Designing a minibinder for an iron-sulfur cluster assembly protein

The target is an iron-sulfur cluster assembly protein from Chloroflexota.

Target sequence: MVGIEIVLKAKPTLFSKPEIMIDEKRVYDALRTVYDPEFTMDIVELNMVKRVEIEGTRVIVDLVLTTPFCPMAPFIKLKVERAIRQAIPEVTEVVTHVLDEKWDPPDVLGPMEMVYPDFVNAQPLT

Starting binder sequence: SERLRREIRELRRLLRESGADSVYMRDEGTGRWLLVSARQIRRMFRMQLRTIDEFEREGAEEEEDVQEVYRSFERWQDQLRRALLEIIRRKRRQ

A model of the two together, with the target as the first chain:
Amino acid sequence: MVGIEIVLKAKPTLFSKPEIMIDEKRVYDALRTVYDPEFTMDIVELNMVKRVEIEGTRVIVDLVLTTPFCPMAPFIKLKVERAIRQAIPEVTEVVTHVLDEKWDPPDVLGPMEMVYPDFVNAQPLT
Amino acid sequence: SERLRREIRELRRLLRESGADSVYMRDEGTGRWLLVSARQIRRMFRMQLRTIDEFEREGAEEEEDVQEVYRSFERWQDQLRRALLEIIRRKRRQ
């Protein structure tokens, strides 16, 4: 009974070794280390992460910021990229999109009008 | 860096002198104009200061991507300064 036979192992090991497994859970765990500079909550808890897509070793993150006119966008994008690269060395590229959507605060903070009452009243000029 | 902090101190002074409850500012990301309250402006000051403190603690200030963040702060600060000076100028013409 020479371990040969089941031998097919030689072929499977050639094609079945996707040693790099980046999954959504690992990405979310990394994102939980990123904090918004105003709140003492991470960006996942703050409901700022809308989508995570993984394409091989490329990670795509869609974000909504807590305020729509934010000089902080480059900061958040940088922190997201660094957190993912640090936690998941296999990642070769991080793409962060800041969506033009209204932030929906998490339940613990209450509705938008309670979090930012004067922001709800801000209106563009015509 | 100390230059960014110094500008924030000056902008706080200009905001007080203007007496403005709100300021029109252009959102760089969307191109839209928004009416920004003084409370939101002061919140932006705090967030920028915390960010600067964090990068200094990390010893990361010389990194190019950190410098890009600082340039974003500078652009926002420059816009705010121009808006506040215009408000002050209009008040003095009366």

All structures and outcomes described here are computed predictions, and none has been measured in an experiment.

1. What does L35I+S37N+E63K do to the starting design? Predicted affinity is essentially unchanged. In the binder's second strand, Ile35 gains a backbone hydrogen bond with target Gln123 and rests against Leu125, but Asn37 loses the hydrogen bond that serine made to target Asp118. In a binder loop, Lys63 replaces a salt bridge to target Arg82 with a pairing of like charges. Gains and losses may cancel, and the starting design remains the parent.

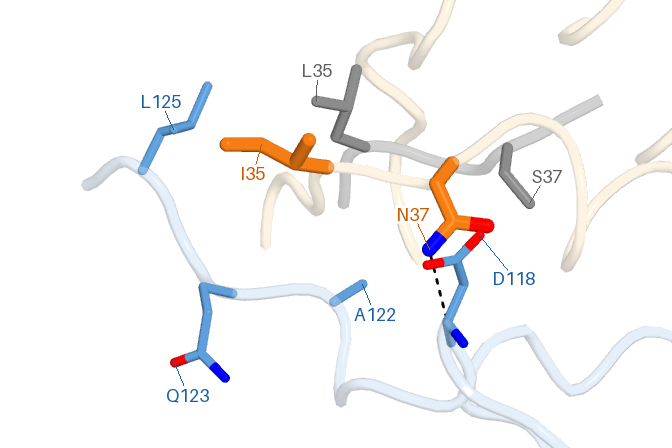
L35I and S37N are shown near target Asp118, Gln123 and Leu125, with old side chains in gray, new ones in orange and target residues in blue. In every panel, a dashed line is a polar contact in that particular model; the text counts only contacts that most of the models share.

2. How does the binder fare with R50K+E54K+F55Y in its second helix? Predicted affinity decreases sharply, and the mutations are dropped. In the parent, Arg50 hydrogen-bonds to the backbone of target Pro37 and Glu38, Glu54 pairs with target Lys79, and Phe55 lies against target Phe75 and Leu78. The mutant cannot be placed reliably, so its contacts are unknown. A lysine facing Lys79 could be repulsive, though any of the three changes may contribute.

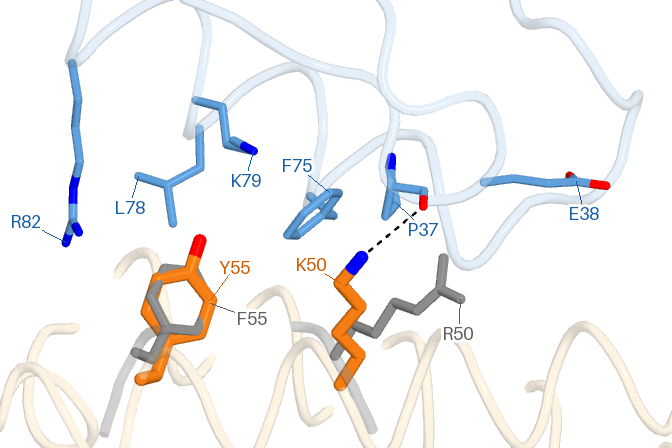
F55Y and R50K are shown with target Pro37, Glu38, Phe75 and Leu78.

3. What comes of M47E+R50M, in the same helix? The design is predicted to bind more weakly and is set aside. Glu47 still touches target Pro37 and Met72, as methionine did, but brings a negative charge close to target Asp36 and Glu38. Met50 cannot reproduce arginine's hydrogen bonds to the target backbone and only grazes Pro37. Both changes plausibly suit this acidic loop poorly.

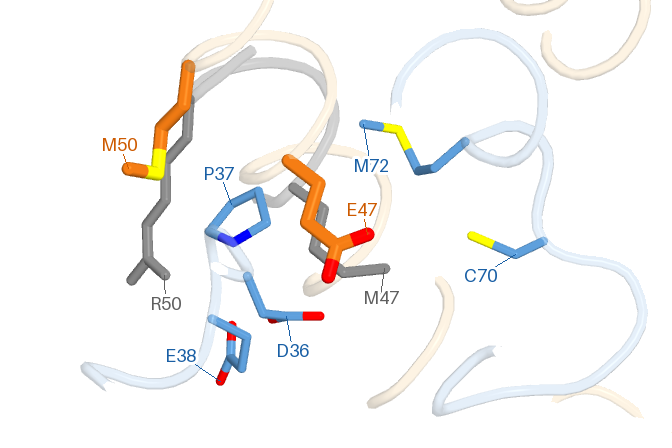
M47E and R50M are shown beside target Asp36, Pro37, Glu38 and Met72.

4. What is the effect of D27G+F55R+E58R? The modelled interaction gets much weaker, so the parent stays. The mutations remove the first-strand side chain that touches target Phe69, the ring that meets target Phe75 and Leu78, and an acidic partner of target Lys79. No dependable binding arrangement emerges. Arginines near the target's Lys79 and Arg82 are a likely liability, but their effect cannot be separated from that of the glycine.

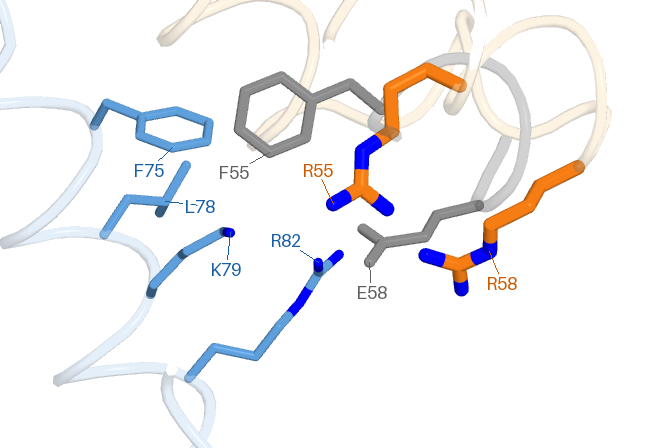
F55R and E58R are shown with target Phe75, Leu78, Lys79 and Arg82.

5. Does L34F, in the second strand, change anything? Predicted affinity holds about level. The binder's leucine touches target Phe69, and phenylalanine extends that contact to Pro68. The ring appears to fit this nonpolar patch without offering a clear advantage, and the parent keeps its leucine.

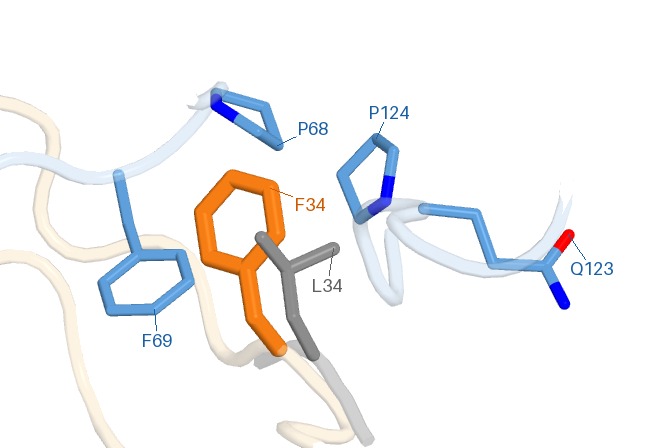
L34F is shown next to target Pro68 and Phe69.

6. What happens with M47A? Predicted affinity increases, and this design becomes the parent. Despite its size, the binder's Ala47 keeps methionine's contacts with target Pro37 and Met72 and adds Glu38. Elsewhere, binder Met25 reaches target Phe69. A small, uncharged side chain may let the second helix settle closer to the acidic loop, without the repulsion suspected for glutamate in design 3.

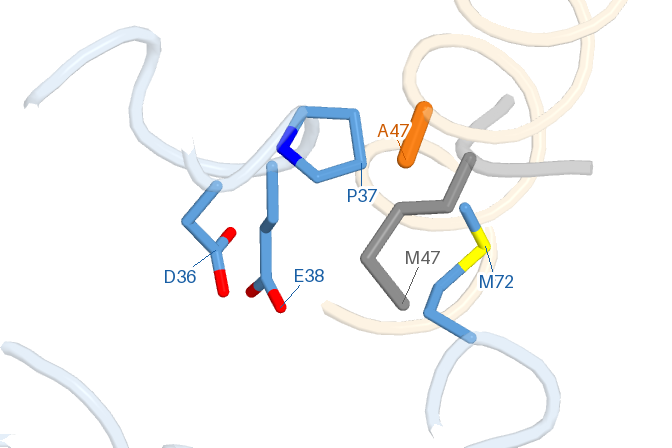
M47A is shown among target Asp36, Pro37, Glu38 and Met72.

7. How does the shorter side chain of E63D perform? The modelled interaction is about as strong as before. Aspartate in this binder loop forms the same salt bridge with target Arg82 that glutamate did, suggesting that either length can reach. The mutation is not kept.

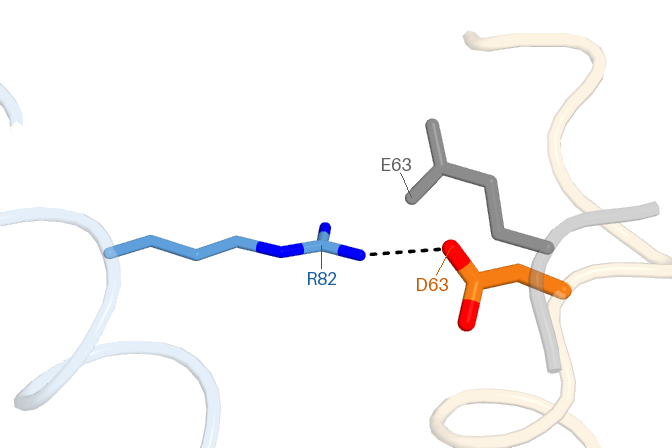
E63D is shown with target Arg82.

8. Where does L35I+Q40L+S72K leave the binder? It is predicted to bind far more weakly, and the parent is retained. Ile35 exchanges a contact with target Val120 for one with Leu125 and a backbone hydrogen bond to Ala122. Binder position 40 makes only glancing contact as either glutamine or leucine. In the third helix, Lys72 stays against target Pro74 but loses serine's hydrogen bond to the backbone of Pro71. A long, charged side chain may fit badly there, although no design tests it alone.

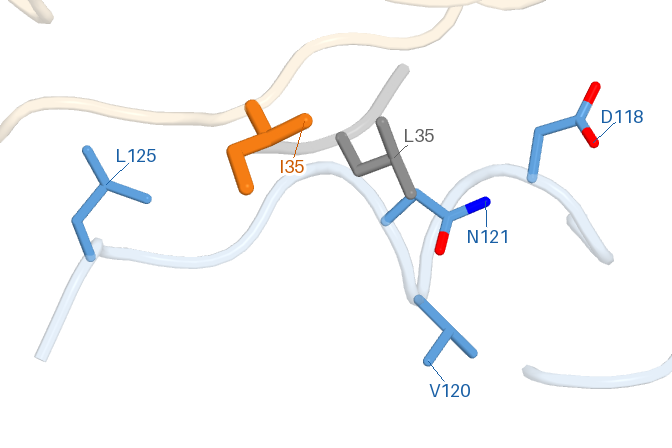
L35I is shown near target Asp118, Val120 and Leu125.

9. What follows from L34Y+E58Y+W76F? Predicted affinity decreases, and none of the three is carried forward. Binder Tyr34 keeps the contacts with target Pro68 and Phe69, and binder Phe76 keeps those with Phe69 and Pro71. Tyr58 gives up the salt bridge to target Lys79 and finds no lasting partner, while binder Phe73 loses target Pro71. The missing salt bridge may matter, but design 1 also lost it without an overall penalty, so the cause is uncertain.

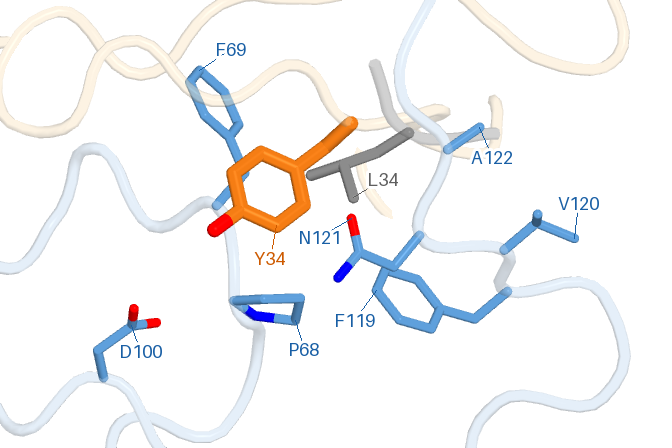
L34Y is shown with target Pro68, Phe69 and Phe119.

10. What difference does D27F make in the first strand? There is no appreciable change in predicted affinity. The binder's aspartate already touches target Phe69, and phenylalanine adds Pro68. As in design 5, a wider contact with this patch brings no evident benefit, and the parent is unchanged.

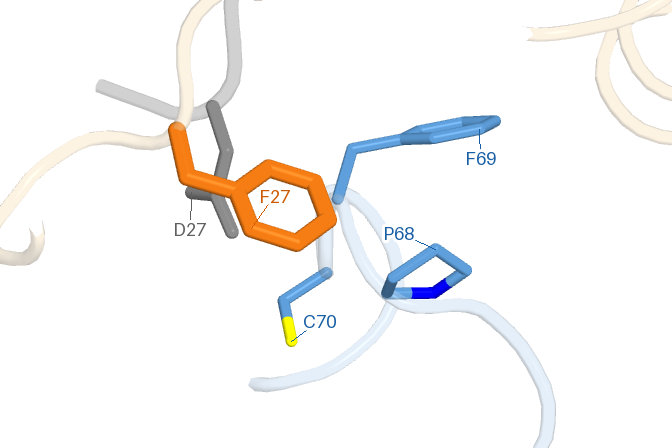
D27F is shown beside target Pro68, Phe69 and Cys70.

11. How does the second helix respond to T51F? The modelled interaction becomes much weaker, and the mutation is discarded. Binder Thr51 nestles against target Met72 and Phe75, whereas phenylalanine leaves Met72 and meets Phe75 and Leu78. Its neighbors in the binder are disturbed too: Phe55 shifts from target Phe75 to Arg82, Glu58 loses Lys79, and Phe73 loses Pro71. The ring is probably too bulky for this closely fitted part of the interface.

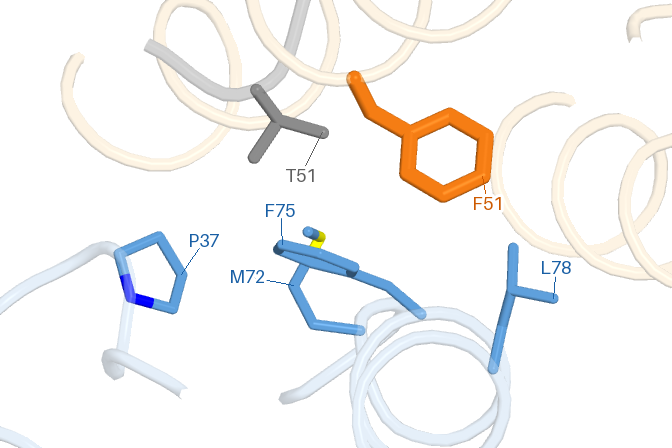
T51F is shown with target Met72, Phe75 and Leu78.

12. What is the result of R39E+Q40K+W76H? This design is predicted to bind more tightly and takes over as the parent. Where binder Gln40 only brushed the target, Lys40 forms a salt bridge with target Glu38 and a hydrogen bond to Thr67. Binder position 39 goes from marginal contact to none that persists, and His76 keeps tryptophan's contacts with target Phe69 and Pro71. Lysine's match to the acidic loop is the most visible explanation, though the three mutations are only tested together.

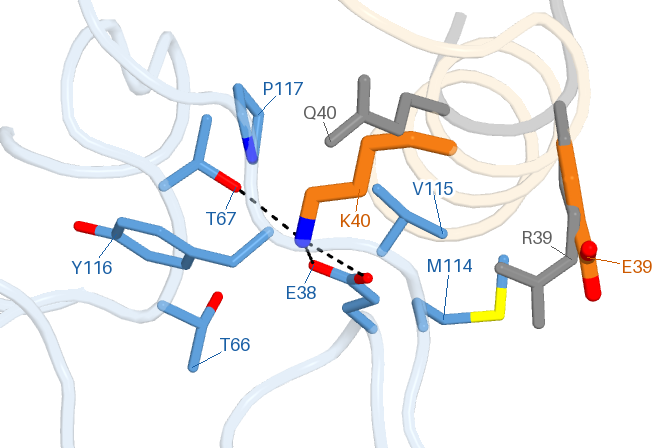
Q40K and R39E are shown near target Glu38, Thr66, Thr67 and Val115.

13. What about the smaller side chains of Y24A+W33L+D65G? Predicted affinity goes down, so the parent stands. Binder Ala24 loses tyrosine's contacts with target Val120 and Pro124. Leu33 touches target Leu125 but lacks tryptophan's contacts with Val120 and Gln123, as well as its backbone hydrogen bond to Val120. In the third helix, Gly65 scarcely reaches target Leu78. The aromatic strand residues may help hold the target's C-terminal tail, but glycine could also destabilize the helix.

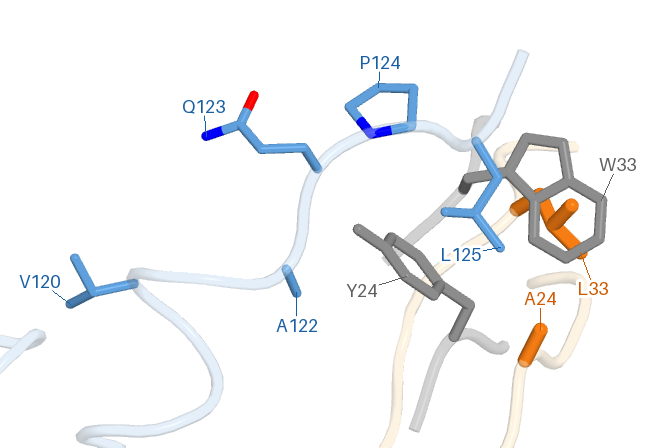
W33L and Y24A are shown along target Val120, Gln123, Pro124 and Leu125.

14. What does L35I do on its own? The design is predicted to bind about as tightly as the parent, which is kept. The binder's leucine skims target Pro117 and Asp118, while isoleucine leans on Val120. Either side chain seems acceptable here, which points toward Q40L or S72K as the source of the loss in design 8, though that design had a different parent.

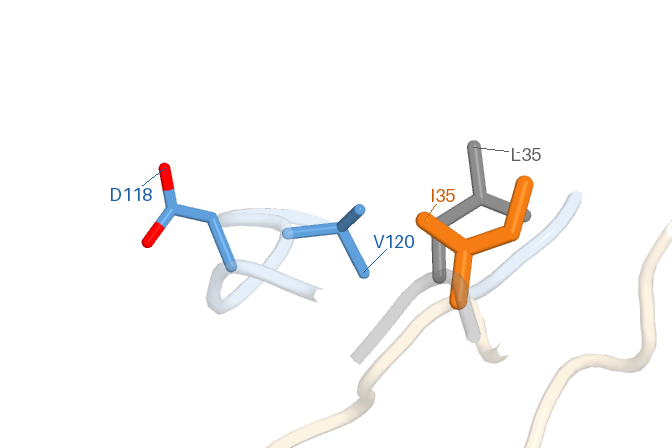
L35I is shown with target Asp118 and Val120.

15. Does the hydroxyl added by F73Y matter? Predicted affinity stays much the same, and the mutation is left behind. In the third helix, Tyr73 keeps target Met72 but loses Pro71, and binder Ser72 loses its backbone hydrogen bond to that proline. New contacts, including binder Gln48 with target Met72 and binder Thr51 with target Pro37, may compensate. The Ser72 hydrogen bond therefore looks dispensable in at least this setting.

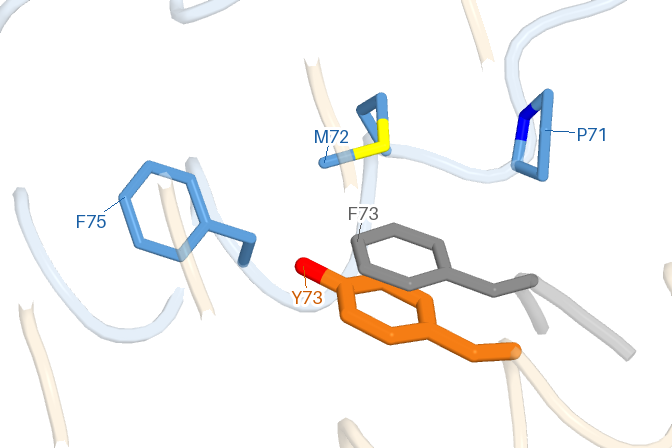
F73Y is shown beside target Pro71, Met72 and Phe75.

16. And V69Y, in the same helix? The modelled interaction gets weaker, so valine stays. Binder Tyr69 touches target Pro74 and Phe75 just as valine did, but the surrounding fit changes. Binder Ser72 loses its hydrogen bond, binder Phe73 loses target Met72, and binder Glu39 comes near the like charge of target Asp118. The larger ring may push the third helix out of position.

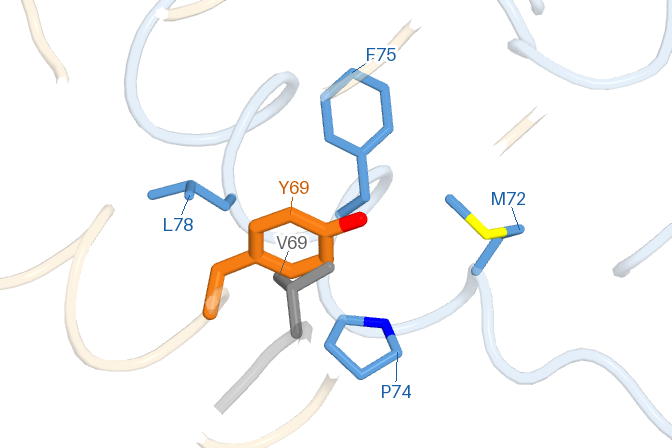
V69Y is shown with target Met72, Pro74, Phe75 and Leu78.

17. What does the charge reversal E62K bring? Predicted affinity is little affected, and the parent remains. Neither glutamate nor lysine at this binder loop position makes a persistent contact with the target, which probably explains why the charge matters so little.

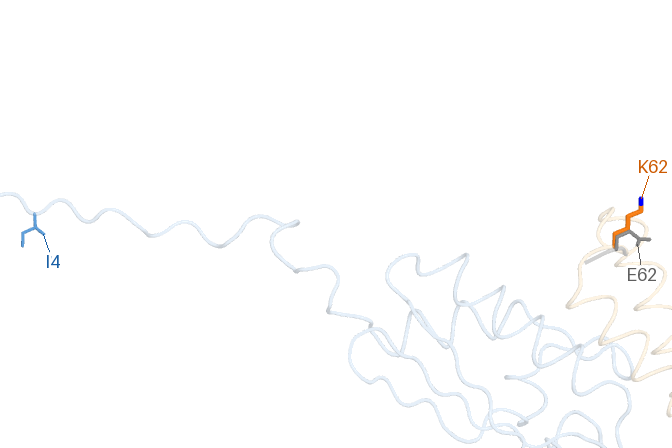
E62K is shown with target Ile4.

18. How does E28P+L34F turn out? Predicted affinity increases, and both mutations are kept. In the loop between the binder's strands, Glu28 had no stable partner, whereas Pro28 rests against target Phe69. Phe34 meets the same target residues as leucine does in this parent: Pro68, Phe69, Pro117 and Phe119. Binder Gln79 also reaches Phe69, and binder Lys40 gains a hydrogen bond to target Thr66. Since L34F alone was neutral in design 5, proline may be the main contributor, perhaps by stiffening the turn. It is never tested alone, however, and the two may work together.

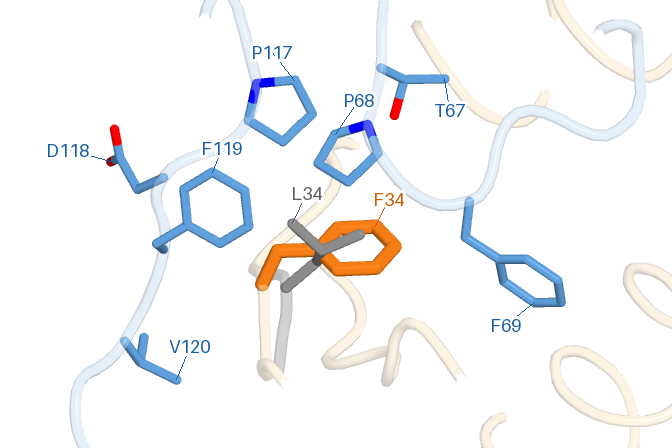
L34F is shown among target Pro68, Phe69, Pro117 and Phe119.

Design 18 is the best overall. It carries E28P+L34F+R39E+Q40K+M47A+W76H and is predicted to bind much more tightly than the starting design, with a confidently modelled interface.

Final binder sequence: SERLRREIRELRRLLRESGADSVYMRDPGTGRWFLVSAEKIRRMFRAQLRTIDEFEREGAEEEEDVQEVYRSFERHQDQLRRALLEIIRRKRRQ

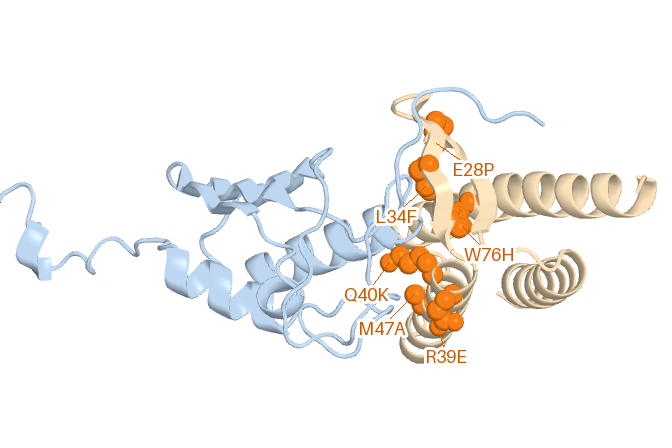
The whole final complex is shown with the target in pale blue, the binder in pale orange and the side chains that differ from the start as orange spheres.

What does this target want from a binder? The predictions favor a close, largely nonpolar fit around target Pro71, Met72, Pro74 and Phe75. Binder Ala47, Thr51 and Val69 supply compact side chains there, alongside the rings of Phe55 and Phe73. Alanine at 47 is the only mutation that raises predicted affinity by itself, while aromatic rings at 51 or 69 lower it. Serine at 72 is a safer choice than lysine.

Target Phe69 is surrounded by binder Met25, Asp27, Pro28, Phe34, His76 and Gln79. The favored design has proline in the turn, but simply introducing phenylalanine at 27 or 34 makes little difference. Along the target's tail, the models favor keeping the aromatic binder residues Tyr24 and Trp33, with backbone hydrogen bonds from the second strand.

At the edges, the predictions favor complementary charge, although much of this evidence comes from combined mutations. Binder Lys40, Arg43 and Arg50 suit the acidic loop around target Glu38, and binder Glu54 and Glu58 suit target Lys79. Either acid serves at binder position 63, opposite target Arg82. The changes to avoid are negative charge at binder position 47, positive charge at 54, 55 or 58, and extra bulk where the helices already fit closely against the target.